Client: Which surface of the target does this binder cover?

Consultant: The target is a YvbJ-like NTF2-like domain-containing protein from Sporolactobacillus. The 66-residue minibinder lays two helices across its strands, a largely hydrophobic surface with polar and charged residues mixed in, and reaches the helix near its N-terminus.

Client: Here is the target sequence: MQFAKLKTKIDEIQSAYRGMIVDPESLTLTHFGDHWNVSVDTVVSYTYVYTLKSDKQMRDASYQRGITFRLIYDSEQKRWLVSGISDNFINEQTASGWEHKKEVTIPDPIKHVWPNL

And the starting binder: MDEKPLILEALPVLADFYLQAREVELEALENGLSDEEVEERKDRIFQEASDAFDEALAEKERRERS

Co-folded model of the target and the binder:
């Protein structure tokens, strides 16, 4: 709710990608419904840079999100397609450090699989 | 050569597209976009992400064969 209130009072917002950490032990490769499916857990770091309409001062907010990317392999076209993106958790940077948001919990690690792609 | 999956090495190109999809969701909350408009924009972003991922994966394959 508070994030949505800020968005209604913002002149301009830009996002800046900071980095992605890929968890190779989370990789799953399954054959389901005539397709190979991949799921990989990551942590994506980014910063929103924005200006409030009320005071015209530039501010930022930094986040880390646990993100699961899902891909499906189309064997006829021989290409991977992005089939889904799921949020697992979110941390917000504060003056005292990173603060967890109670939006989601981190799932247990999936057993590591070594796919031959 | 490396035994690491190439799919993991190509994955970072998806971060920008994730942020784009996130921005569509935020715009929908602020401006009241219909569910159809949100899905259409997300579908286009997913198509672009798939193209970028496929290109990144092909590039990694070429480097491993050199």
């Amino acid at each position: 709710m508070q994030f949505a209130k800020l968005k209604t009072k913002i002149d301009e917002i830009q996002s800046a990608y900071r980095g992605m950490i890929v968890d190779p032990e989370s990789l799953t490769l399954t054959h389901f419904g005539d397709h190979w499916n991949v799921s990989v857990d990551t942590v994506v770091s980014y910063t929103y840079v924005y200006t409030l309409k009320s005071d015209k001062q530039m501010r930022d907010a930094s986040y880390q999100r646990g993100i699961t990317f899902r891909l499906i392999y189309d064997s006829e076209q021989k290409r991977w397609l992005v089939s889904g993106i799921s949020d697992n958790f979110i941390n917000e940077q504060t003056a005292s450090g990173w603060e967890h948001k109670k939006e989601v919990t981190i799932p247990d690690p999936i057993k590591h699989v070594w796919p031959n792609l | 050569m490396d035994e690491k999956p190439l799919i993991l090495e190509a994955l970072p190109v998806l971060a920008d597209f994730y942020l784009q999809a996130r921005e569509v969701e935020l715009e929908a909350l602020e401006n009241g976009l219909s569910d159809e408009e949100v899905e259409e924009r997300k579908d286009r972003i997913f198509q672009e992400a798939s193209d970028a991922f496929d290109e990144a994966l092909a590039e990694k394959e070429r480097r491993e064969r050199s």

Consultant: All the structures and outcomes here are computed predictions, and real binding may differ.

Client: The starting binder is the running best. What happens with I7L, Y18E and E30K?

Consultant: This mutant comes out behind in the prediction. Binder Y18 lies against the target's I67, F69 and I85 and hydrogen-bonds to D87. Glutamate loses I85 and that bond, and its charge probably suits neither a hydrophobic patch nor a nearby aspartate. Binder L7 keeps the old contacts, while position 30 moves from the target's K7 to I13. The binder also shifts, costing its L11 several partners, so the blame may be shared.

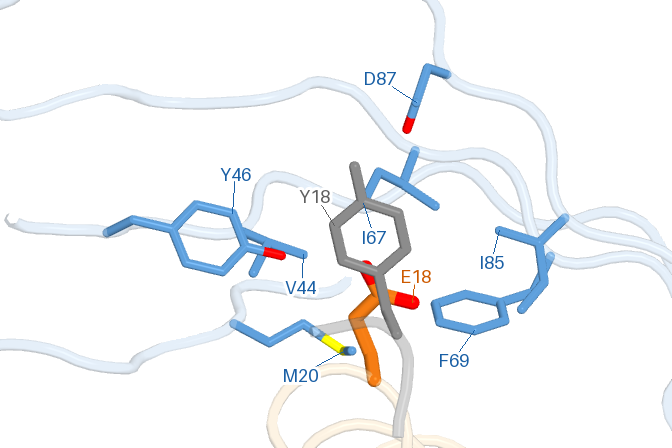
Y18E, with the old side chain gray, the new one orange, and target residues including I67, F69, I85 and D87 blue. Here and below, any dashes link polar atoms that lie close in one sampled model; only those that persist from model to model count as bonds in the text.

Client: What about P5M, S50V and F53L?

Consultant: They are predicted to diminish binding greatly. The model cannot place this mutant reliably, so only the old contacts offer clues. Binder S50 hydrogen-bonds to the backbone of the target's V82, which valine's side chain cannot do. F53 rests on the target's L71 and W80, where leucine would offer less surface. P5 hardly meets the target.

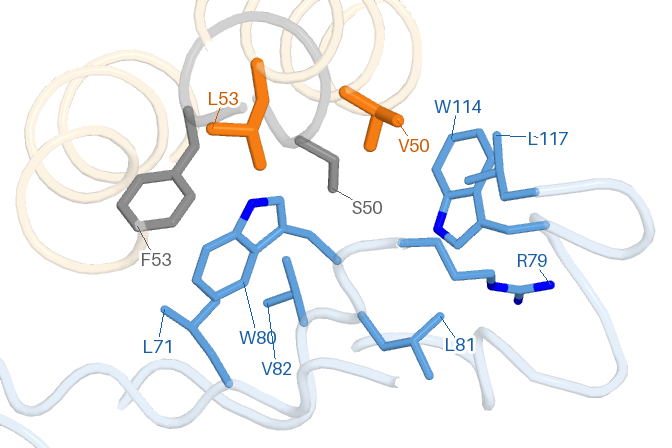
S50V and F53L beside target L71, W80, L81 and V82.

Client: And E23A, F46Y and D51I?

Consultant: The prediction is about level. A23 gives up a hydrogen bond to the target's S15, I51 loses a salt bridge to its R79, and Y46 still meets its I85. Those polar links look dispensable, although the binder shifts and a new hydrogen bond from its D54 to the target's W80 backbone may compensate. The changes are not kept.

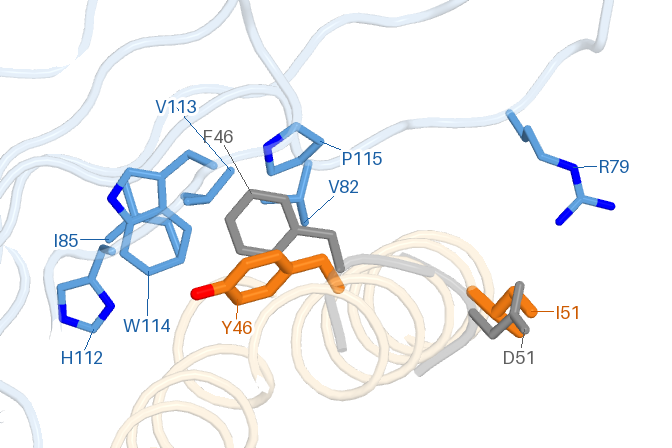
F46Y and D51I with target R79, V82 and I85.

Client: How do P12F, R22V and S50M fare?

Consultant: The mutant is far less likely to bind, by the model, and has no dependable placement. Removing binder R22 might relieve repulsion from the target's R65, but any benefit is hidden. Methionine lacks the hydroxyl of S50, and phenylalanine adds bulk where P12 meets the target's M20. Any of these changes could be responsible.

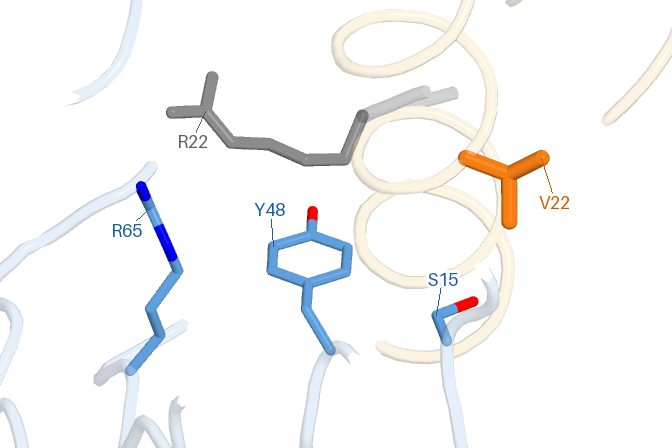
R22V, laid onto the earlier design's pose, with target S15, Y48 and R65.

Client: What do I7Y, A49W and D51Q do?

Consultant: They come out far behind in the prediction, leaving the binder's position uncertain. Binder I7 fits against the target's V38 and W80, and little A49 against its V82, so large rings may crowd both sites. Losing the D51 salt bridge seems a weaker explanation, since the mutant carrying D51I holds level.

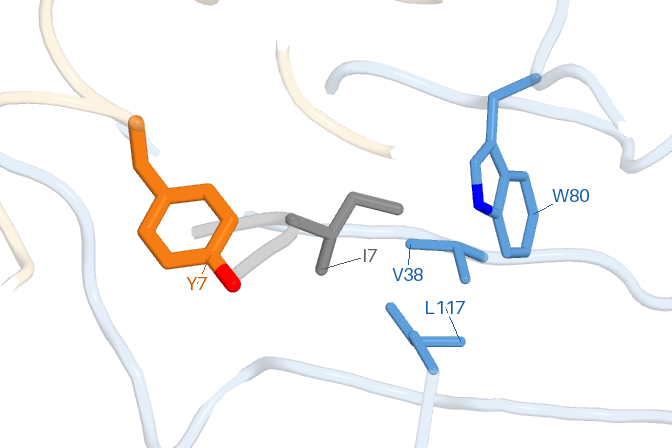
I7Y, overlaid on the earlier design's pose, with target V38 and W80.

Client: Suppose the changes are Y18R, L26D and E30L.

Consultant: Predicted binding falls sharply, and no clear complex emerges. Arginine replaces the ring that covers the target's I67, F69 and I85, while aspartate puts a charge where binder L26 meets the target's F3 and Y48. Burying either charge would probably be costly. E30L also removes an acid beside the target's K7.

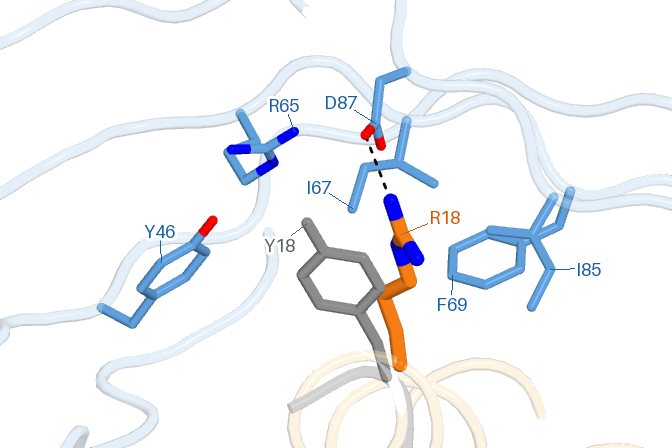
Y18R among target R65, I67, F69, I85 and D87.

Client: What comes of E3R, I7T and L14I?

Consultant: This mutant lands far behind in the prediction, without a reliable position on the target. Binder E3 has no lasting contact to lose. Threonine is smaller and more polar than I7, so it may cover the target's V38 and W80 poorly. Isoleucine branches closer to the backbone than L14 and may fit differently against the target's F69 and V82. The separate effects are unknown.

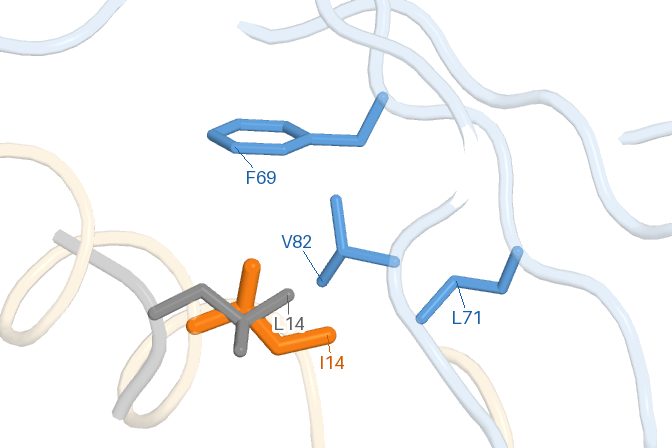
L14I next to target F69, L71 and V82.

Client: And Y18E together with S50H and D54P?

Consultant: By the model, binding is much less likely, with no trustworthy arrangement to inspect. The binder loses both the Y18 ring and the S50 hydroxyl. D54 only grazes the target's R79 and W80, but proline there could disrupt the binder's second helix.

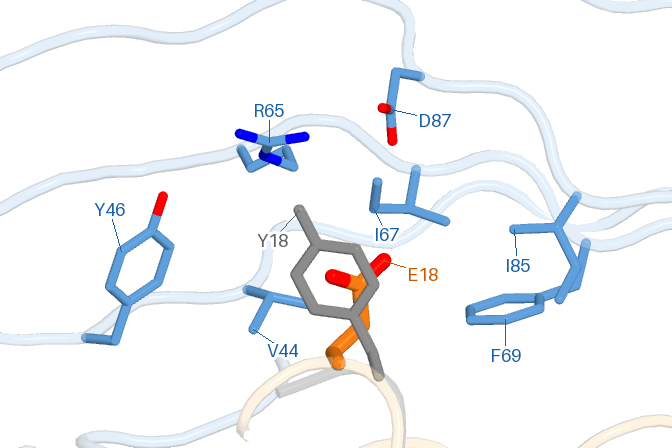
Y18E with target V44, I67, F69, I85 and D87.

Client: How about K4Y and Y18N?

Consultant: The pair is predicted to diminish binding. Binder Y4 finds the target's L27 and L29, where lysine has no steady partner. N18 still meets the target's I67 and I85, but loses F69 and the hydrogen bond to D87, and the binder shifts. Since asparagine is neutral, this suggests that tyrosine's size and reach matter at position 18, beyond simply avoiding a charge, though K4Y could also contribute.

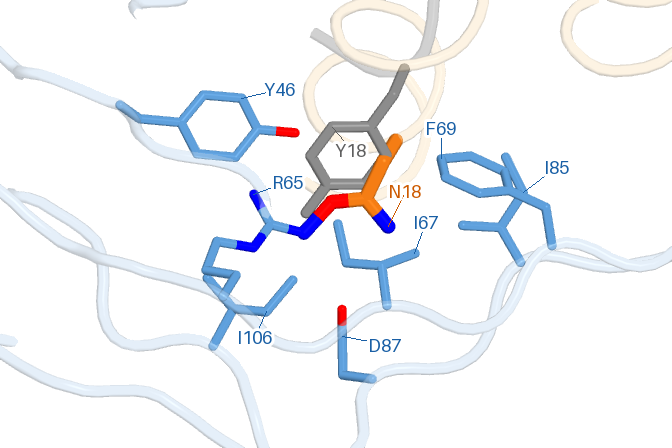
Y18N facing target I67, F69, I85 and D87.

Client: What happens with L26F, E30A and A49I?

Consultant: They come out far behind in the prediction, and the model is unsure where the binder sits. Phenylalanine adds bulk against the target's F3 and Y48, isoleucine adds it against V82, and alanine shortens the side chain that reaches the target's K7. Crowding is plausible, as with A49W, but neither mutant tests binder position 49 alone.

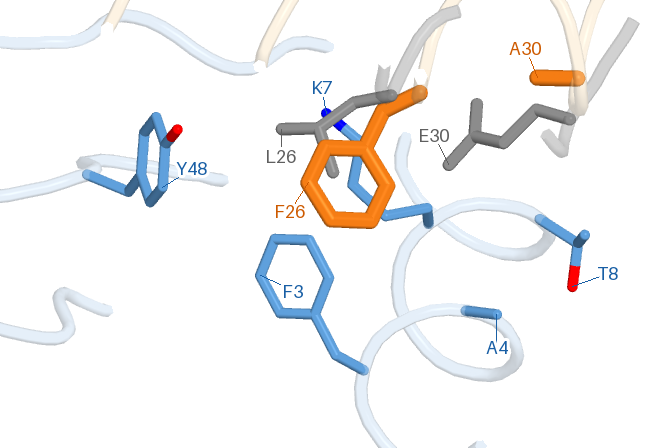
L26F and E30A, laid onto the earlier design's pose, with target F3, K7 and Y48.

Client: And with L14Y, F46Y and D54H?

Consultant: Binding is far less likely, by the model, and the complex is too uncertain to read. F46Y also appears in a mutant that holds level, and binder D54 makes only glancing contact. That points tentatively to L14Y, which puts a larger ring with a hydroxyl where leucine fits against the target's F69 and V82.

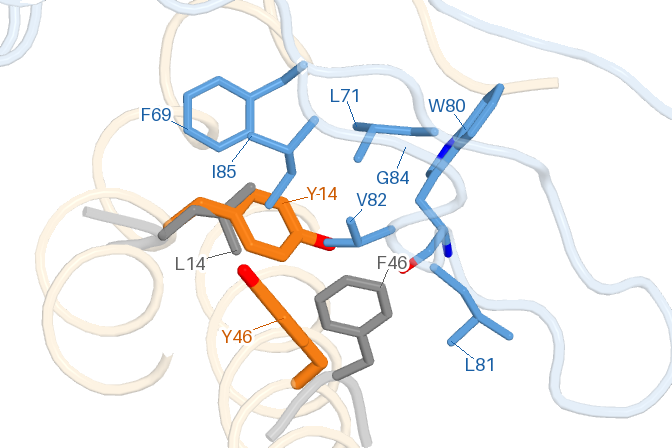
L14Y and F46Y near target F69, L71, V82 and I85.

Client: What do K4R, L26I and L29I do?

Consultant: They are predicted to boost binding, and this mutant becomes the running best with all three changes. Binder R4 now rests on the target's L27 and binder I29 on its F3, both from positions that previously lack steady contact. I26 keeps the target's Y48 but gives up F3. As the binder shifts, its P12 gains the target's V22 and its L11 loses M20. The benefit may come from engaging both ends of the first helix.

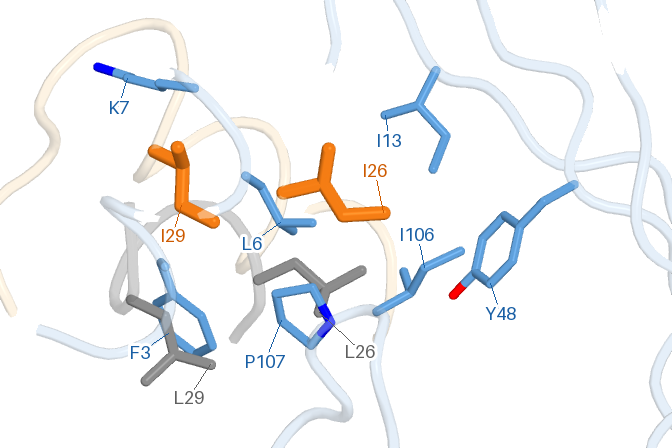
L26I and L29I with target F3, K7 and Y48.

Client: From there, how do L19M, A21N and I29L fare?

Consultant: The prediction barely moves, so the running best stays. Binder M19 keeps leucine's contacts with the target's Y17 and Y46, and N21, like alanine, only brushes the target. Leucine at binder position 29 now meets the target's F3 just as isoleucine does, which suggests that the previous gain does not depend on isoleucine itself there.

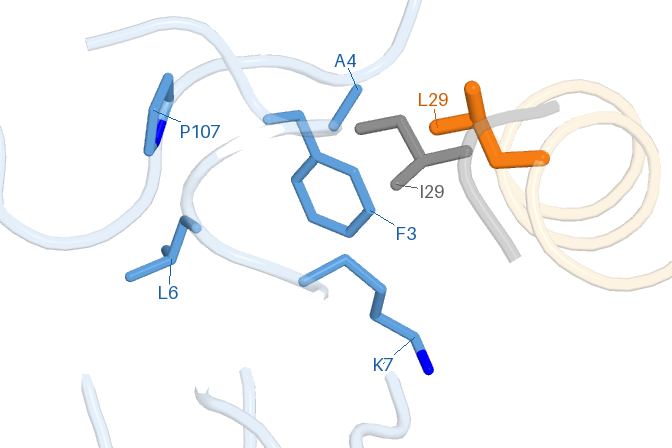
I29L beside target F3, L6 and K7.

Client: What about R22E, N31Q and S50K?

Consultant: Predicted binding drops steeply, and no convincing placement remains. In the running best, binder R22 lies near the target's R65, but it also hydrogen-bonds to Y48 and forms a salt bridge with D108. Glutamate might suit R65 while repelling D108. Lysine replaces the small S50 that bonds to the target's V82 backbone. Every mutant that changes S50 so far falls far behind, though always alongside other changes. N31 has no steady partner.

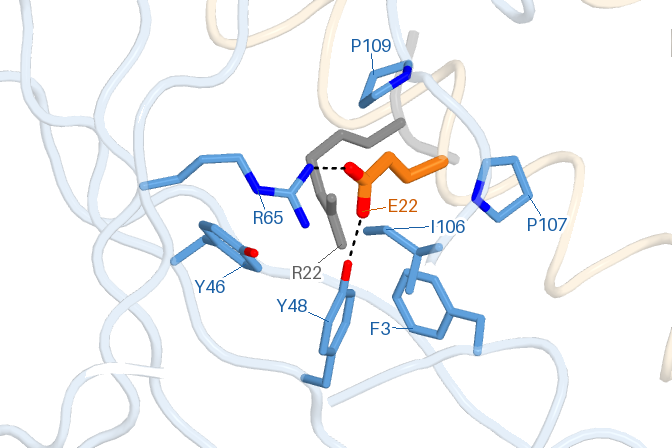
R22E among target Y46, Y48, R65 and P109.

Client: Suppose the changes are E3L, D16V and F46M.

Consultant: This mutant comes out ahead in the prediction, and all three changes pass into the running best. Binder M46 keeps the target's V82 and I85, loses G84 and reaches I110 and V113, perhaps because a flexible chain adapts better than a rigid ring. L3 only skims the target and V16 has no steady contact, so their contacts explain little. Elsewhere, binder R4 gains the target's L29, I7 gains L27, and D54 bonds to the W80 backbone, while binder Y18 loses F69. No single change can take the credit.

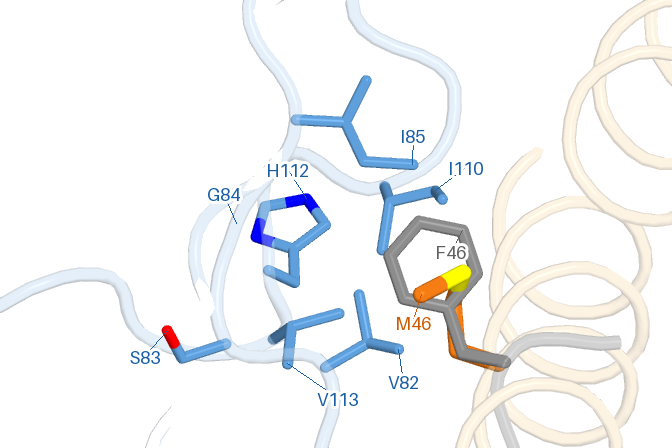
F46M with target V82, I85, I110 and V113.

Client: And R4K, L8A and L57D?

Consultant: They are predicted to diminish binding greatly. Binder A8 loses leucine's contacts with the target's P24 and L27, and K4 keeps L27 but not L29. D57 still meets the target's W80, but offers a charge in place of a hydrophobic surface. The binder shifts, and its I7 comes away from the target's L27, V38 and W80. New contacts near the binder's N-terminus apparently do not make up for the loss of this cluster.

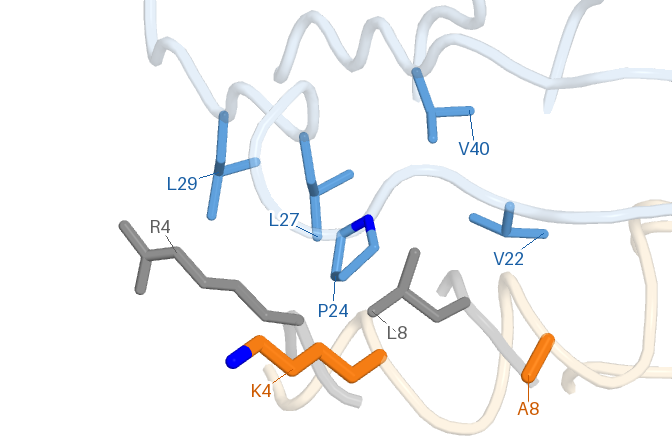
L8A and R4K beside target P24, L27 and L29.

Client: What comes of K42F and F53D?

Consultant: The model makes binding far less likely. Binder F53 lies on the target's L71 and W80, whereas aspartate leaves them for P115 and N116, hydrogen-bonding to the latter's backbone. F42 loses lysine's contact with the target's P109, and the binder shifts enough to pull its L8 off the target's P24 and L27. A small charged group is probably a poor substitute for the ring, even with a new hydrogen bond.

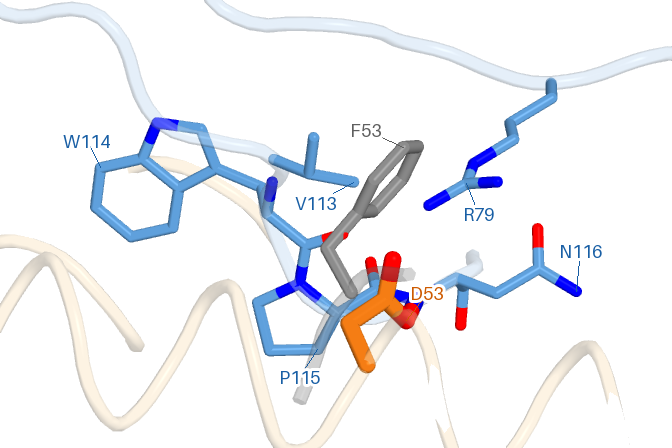
F53D, with the old binder laid onto the new pose, near target W114, P115 and N116.

Client: How about A15G and E30R?

Consultant: This mutant is more likely to bind, by the model, and becomes the running best with both changes. Binder E30 only grazes the target's I13, while arginine lies against it and hydrogen-bonds to the backbone of D11. G15 has less contact than alanine with the target's Y17 and M20, but binder V16 now meets Y17, and L19 and E23 settle against the target's S15. Binder I7 loses W80. Arginine's reach may help, and glycine may let the helix sit closer, but the two effects cannot be separated.

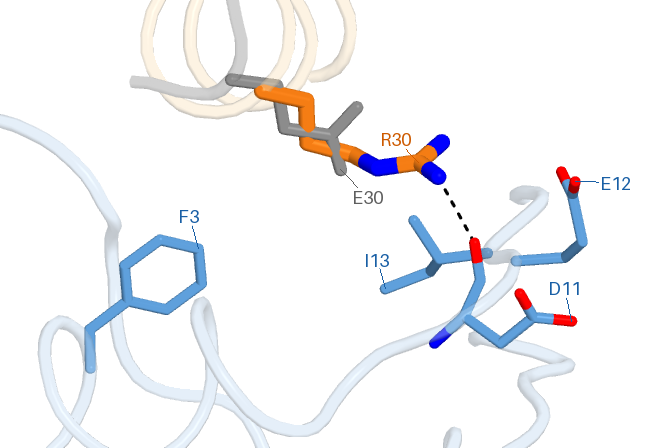
E30R with target D11, E12 and I13.

Client: What happens with L14E and I29E?

Consultant: They come out far behind in the prediction, and the binder adopts a different placement. E14 leaves the target's F69 and V82 for a salt bridge with R65 and contact with I106. E29 loses the target's F3 and K7. Charges probably suit these packing sites poorly, and the new salt bridge belongs to a much less favored arrangement.

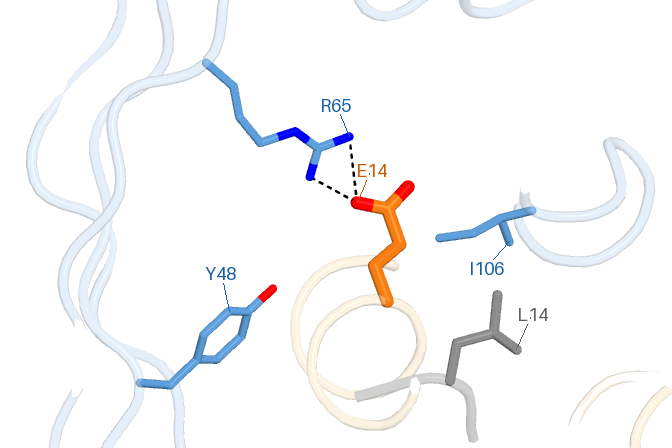
L14E, with the old binder laid onto the new pose, near target Y48, R65 and I106.

Client: Which design is best overall?

Consultant: The one carrying E3L, K4R, A15G, D16V, L26I, L29I, E30R and F46M. It comes out far ahead of the start in the prediction, and the model is confident of its interface.

Its sequence is: MDLRPLILEALPVLGVFYLQAREVEIEAIRNGLSDEEVEERKDRIMQEASDAFDEALAEKERRERS

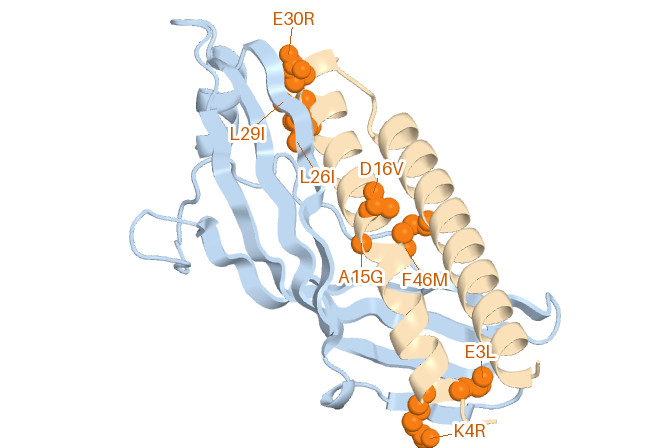
The whole final complex, with the target pale blue, the binder pale orange and the side chains that differ from the start as orange spheres.

Client: So what does this target want from a binder?

Consultant: The predictions favor a hydrophobic face along the binder's first helix. Its I7, L8 and L11 cover the target's V22, P24, L27, V38 and V40, its L14 fits F69 and V82, and leucine or methionine at position 19 meets Y17 and Y46. Tyrosine is favored at binder position 18, where it lies on the target's I67 and I85 and bonds to D87. Aliphatic side chains at 26 and 29 suit the target's Y48 and F3, and arginines at 4 and 30 extend the contact at either end.

On the binder's second helix, they favor methionine at 46 against the target's V82, serine at 50 bonding to that residue's backbone, and F53 and L57 against the target's W80. The polar links from binder E23 and D51 appear more negotiable.

The predictions disfavor mutants that put charges at binder positions 14, 18, 26, 29, 53 or 57, shrink L8, or add bulk at 49 or 50. Because the changes always come in groups, these preferences are inferences, strongest where several mutants agree, as at positions 14, 18 and 50.